Interviewer: The target is a condensation domain-containing protein from Alcaligenaceae.

Target sequence: LVAHCASGAQGVTPSDFPLAGLDRASLAALPIGAPVSQWEDIYPVTPMQAGMLFHSAWAQTEGEADEPAYVNQLCVDVQGLDEARFEAAWAAALARHAVLRTGFVQGAGAPLQWVAREVAAPFERRELPGADAAQLRALARQARQGGFDLSRPPLMRLLLVRTGADRHHFIWTHH

Starting minibinder: GKYITAEELQEIFEIFMEALKEKGVDDESIQKVIKDFLKKAAKQEFSREQIVKFLSILKIFIDVFLYLKEEEEEEEEE

Designer: All structures and outcomes here are a model's predictions, plausible but untested by experiment.

Interviewer: What does L68→W do to the binder?

Designer: It brings a large predicted loss. Binder L68, in helix 3, rests against the target's R85, F86 and A89, while the tryptophan mutant cannot be placed reliably. The double ring may be too bulky there. The starting design remains the running best.

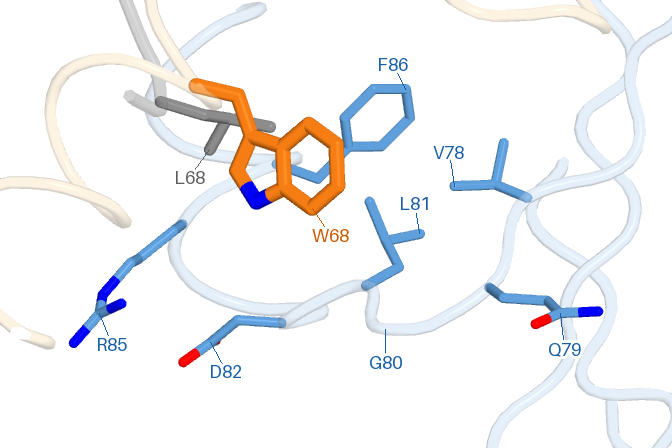
L68→W near target L81, R85 and F86, with the old side chain gray, the new one orange and target residues blue. Each close-up shows one of several predicted models, with close polar atoms joined by dashes; only those that persist from model to model count as bonds in the text.

Interviewer: And L68→M?

Designer: This is a better predicted binder and becomes the running best. Methionine keeps target R85 and F86 and trades A89 for L81. Its slender, flexible chain probably follows this hydrophobic surface more easily.

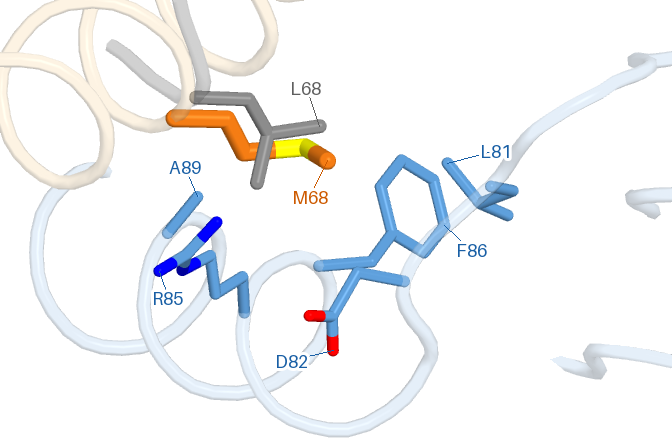
L68→M with target L81, R85, F86 and A89.

Interviewer: How about V33→A + F54→L + I57→Y + E71→Q?

Designer: Predicted binding is stronger, so all four carry forward. Binder Y57 keeps isoleucine's contacts with target W172 and H174 and extends to V99 and L100. In helix 2, position 33 shifts from target L74 to V76, while binder F37 picks up L74. Binder L54 and Q71 newly meet target N72 and R85, respectively. The wider reach of tyrosine may help, but no replacement can take the credit alone.

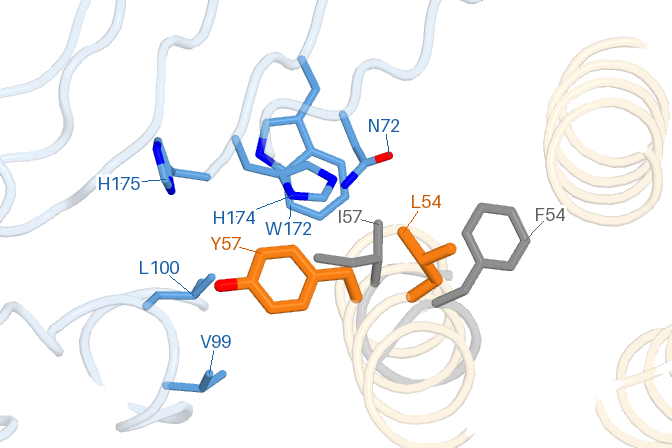
I57→Y and F54→L with target N72, V99, L100, W172 and H174.

Interviewer: What happens with F37→Q?

Designer: A predicted gain makes this the running best. Phenylalanine lies against target Q73 and L74. Glutamine still touches L74 and hydrogen-bonds to the backbone of Q73. An amide seems to suit this strand, offering a polar partner that phenylalanine cannot.

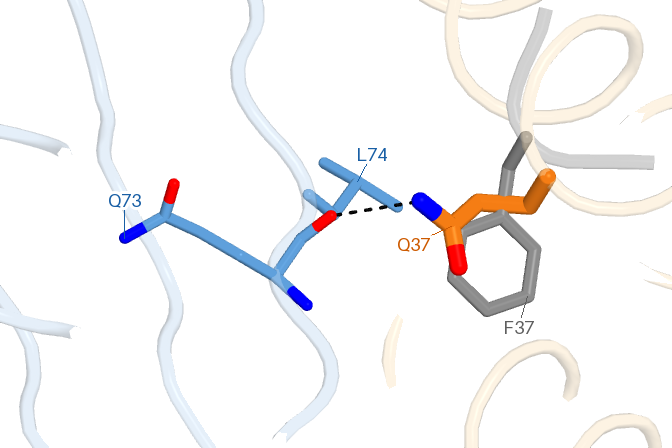
F37→Q with target Q73 and L74.

Interviewer: What about S47→T?

Designer: Predicted binding is about the same. Neither side chain at this binder loop position makes lasting contact with the target, and the running best stands.

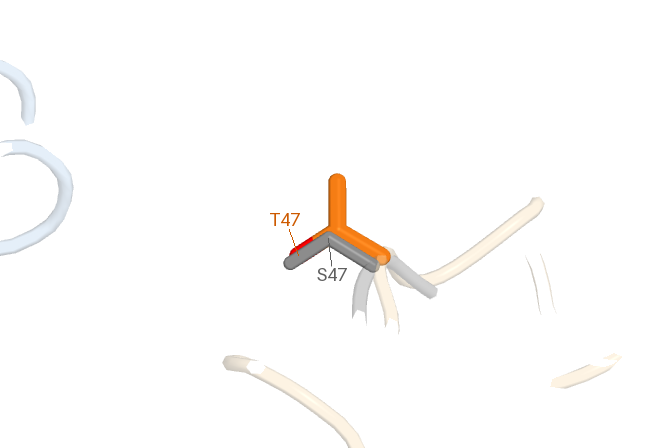
S47→T, with no target residue close enough to draw.

Interviewer: And S29→V + S47→T?

Designer: Again there is no real predicted change, so neither is kept. Binder position 29, in helix 2, exchanges a hydrogen bond to target D77's backbone for packing against V76. Binder Q37 and K40 gain hydrogen bonds to target N72, while A33 loses target V76. These shifts may cancel out.

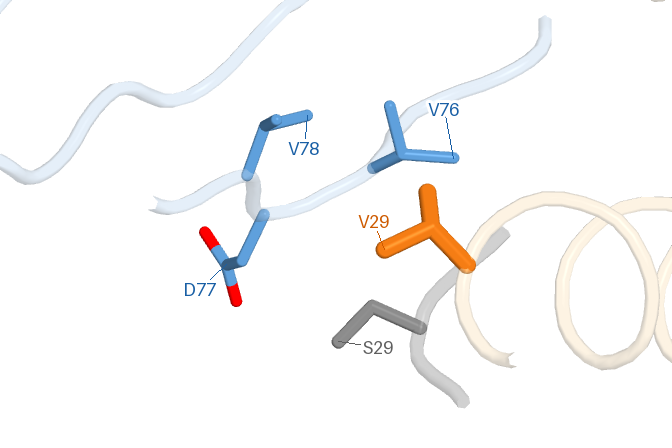
S29→V with target V76, D77 and V78.

Interviewer: How does Q37→F + K53→D + Y57→F + F65→M fare?

Designer: It is a poorer predicted binder and is set aside. Binder positions 37 and 53 lose their hydrogen bonds to the target backbone at Q73 and H175, and M65 only grazes target F86, where phenylalanine packs. Binder F57 keeps tyrosine's partners. The lost bonds are plausible causes, though the effects cannot be separated.

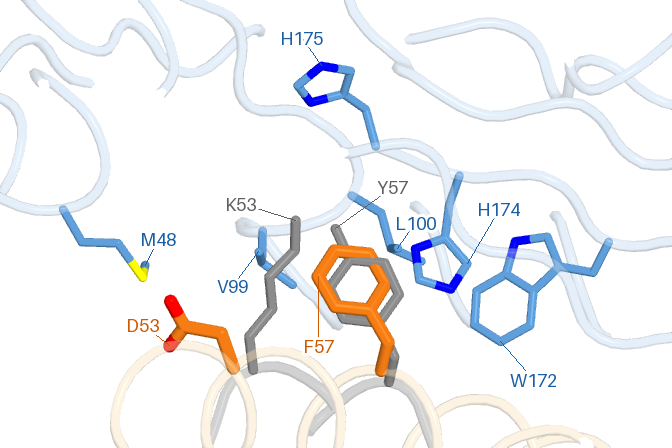
Y57→F and K53→D with target M48, V99, L100, W172, H174 and H175.

Interviewer: What does S29→V do alone?

Designer: Predicted binding holds level, and serine stays. Valine gives up the bond to target D77 and settles against V76 and V78, while binder A33 again loses V76. It looks like an even trade.

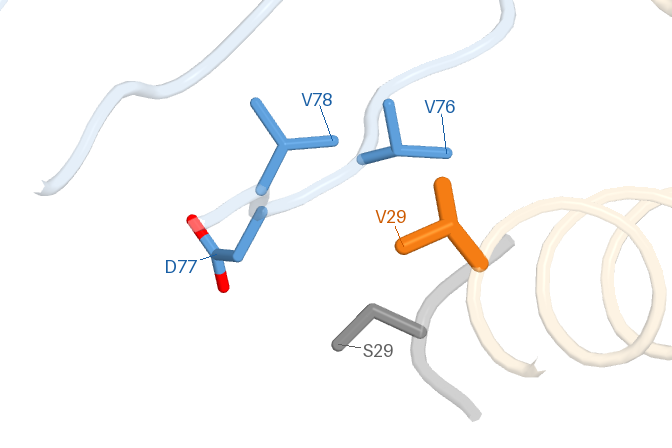
S29→V with target V76, D77 and V78.

Interviewer: And L58→I?

Designer: There is neither a predicted gain nor a loss. Binder L58, in helix 3, merely brushes target L74, and isoleucine has no stable contact, so little seems at stake. Leucine stays.

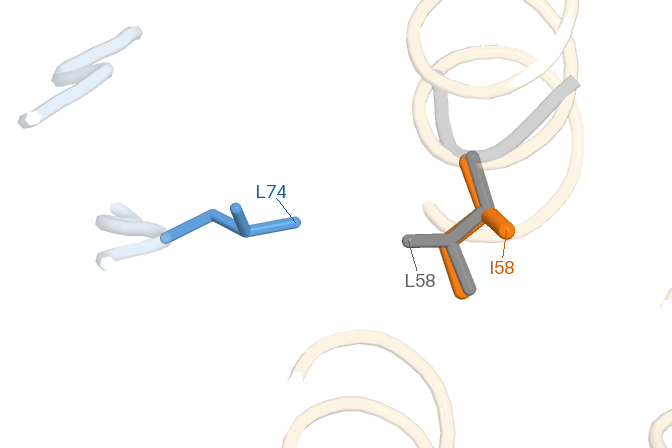
L58→I with target L74.

Interviewer: What about Y57→L?

Designer: Predicted binding is weaker, so tyrosine stays. Leucine holds target W172 and H174 but loses V99 and L100, much like the original isoleucine. This single replacement suggests that the binder benefits from a long aromatic side chain spanning both the target's strand and its neighboring helix.

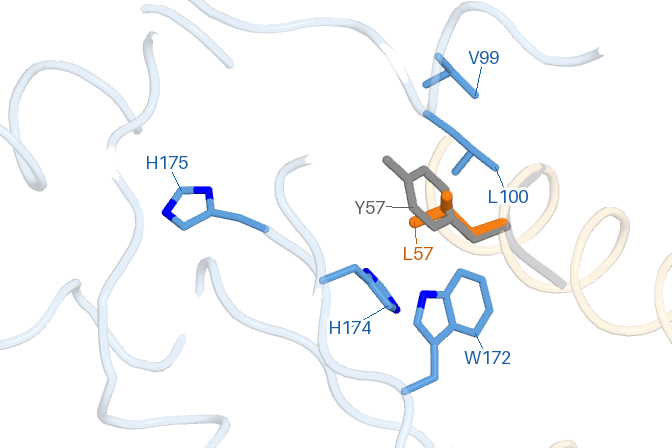
Y57→L with target V99, L100, W172 and H174.

Interviewer: How about Q37→I + Q50→E + Y57→S + V64→P?

Designer: The mutant shows a predicted loss and is dropped. Binder I37 loses target Q73 and L74, E50 loses a faint contact with M48, and S57 retains only W172. Binder P64 keeps target A89 and W90 but loses F86, and proline, lacking a backbone NH, may also distort helix 3. Several of these could contribute.

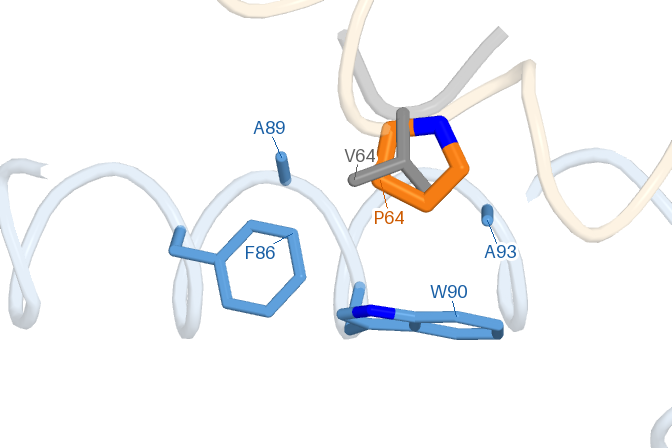
V64→P with target F86, A89, W90 and A93.

Interviewer: What comes of K43→E + F61→Y?

Designer: This is a better predicted binder and takes over as the running best. Binder position 43 stays clear of the target with either charge. Y61, in helix 3, keeps phenylalanine's contacts with target L74, F170 and W172 but loses V76, and binder S29 loses its bond to target D77. The contacts don't explain the gain or show which replacement provides it.

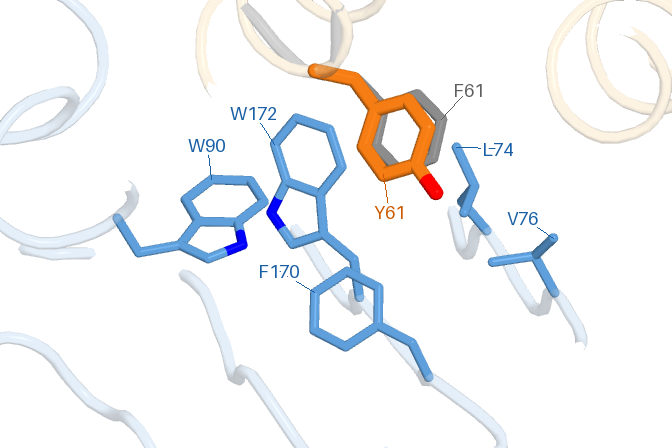
F61→Y with target L74, V76, W90, F170 and W172.

Interviewer: And Q50→E + E72→A?

Designer: Predicted binding hardly moves, so neither carries forward. Binder position 50 skims target M48 either way, with glutamate also grazing Y70. Binder E72 leans on target R85, which alanine scarcely reaches, so that contact appears dispensable.

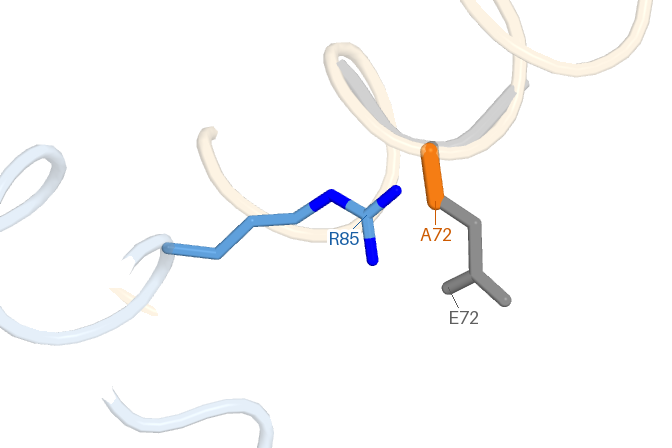
E72→A with target R85.

Interviewer: What about Q44→R + F46→M?

Designer: The result is a predicted loss, leaving the running best unchanged. Binder R44, previously a glutamine without a partner, hydrogen-bonds to target N72, which loop position 46 only brushes before and after. Binder A33 loses target V76. The cause is unclear, but an added hydrogen bond evidently guarantees nothing.

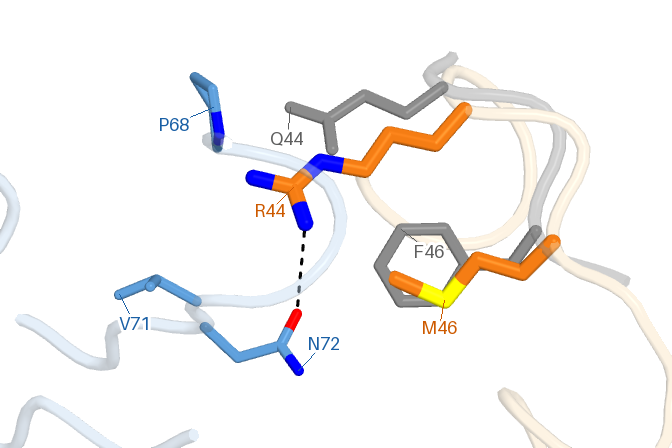
Q44→R and F46→M with target P68, V71 and N72.

Interviewer: How does S29→V fare on the present running best?

Designer: Predicted binding is much weaker, and serine stays. Here binder S29 sits against target V78, whereas valine just grazes D77. Binder A33 loses target L74 and V76, and K40 loses a hydrogen bond to the Q73 backbone, suggesting that helix 2 is dislodged. A replacement that was neutral earlier appears costly once K43→E + F61→Y is present.

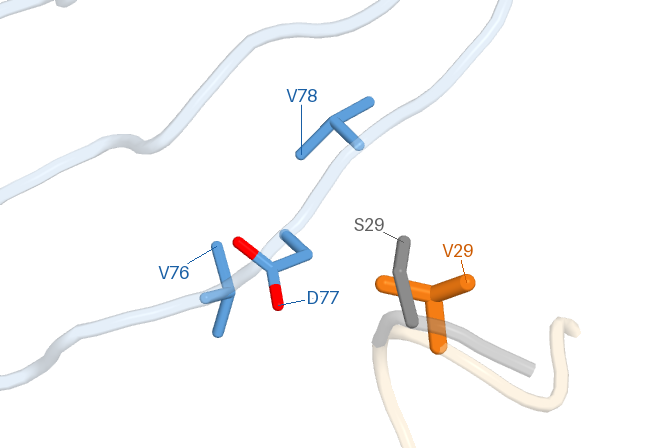
S29→V with target V76, D77 and V78.

Interviewer: And Y61→V?

Designer: It is a far poorer predicted binder, so tyrosine stays. Valine touches target W90 and W172 but loses L74 and F170. Binder K40 also loses its bond to target Q73, and D63 its salt bridge to R96. Valine is probably too short to fill the space that either aromatic ring occupies.

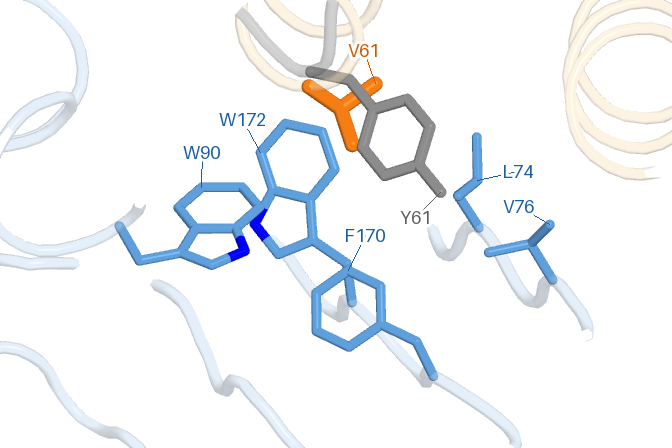
Y61→V with target L74, V76, W90, F170 and W172.

Interviewer: Which design comes out best overall?

Designer: The one carrying V33→A + F37→Q + K43→E + F54→L + I57→Y + F61→Y + L68→M + E71→Q. It is a far better predicted binder than the start, with a confidently modelled interface.

Final sequence: GKYITAEELQEIFEIFMEALKEKGVDDESIQKAIKDQLKKAAEQEFSREQIVKLLSYLKIYIDVFLYMKEQEEEEEEE

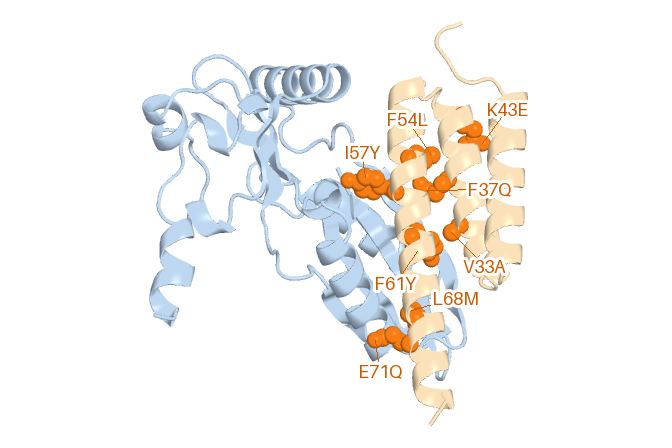
The final complex, with the target pale blue, the binder pale orange and side chains that differ from the start as orange spheres.

Interviewer: What does this target want from a binder?

Designer: The predictions favor a hydrophobic face on helix 3. Binder position 57 wants an aromatic reaching target V99, L100, W172 and H174, and 61 wants one against L74, F170 and W172. At 68, flexible methionine suits target L81, R85 and F86. Binder I60, V64, F65 and Y67 complete that face, though none is tested alone.

Polar contacts surround it. Glutamine is favored at binder position 37, bonding to the target's Q73 backbone along with binder K40. Binder K53 bonds to target H175's backbone, while binder D63 and E75 form salt bridges with target R96 and R85. Positions 47 and 58 tolerate the conservative replacements tried.

The predictions disfavor tryptophan at 68, smaller aliphatic side chains at 57 or 61, and valine at 29 in the final design. Proline within helix 3 is also suspect, although it appears only alongside other replacements.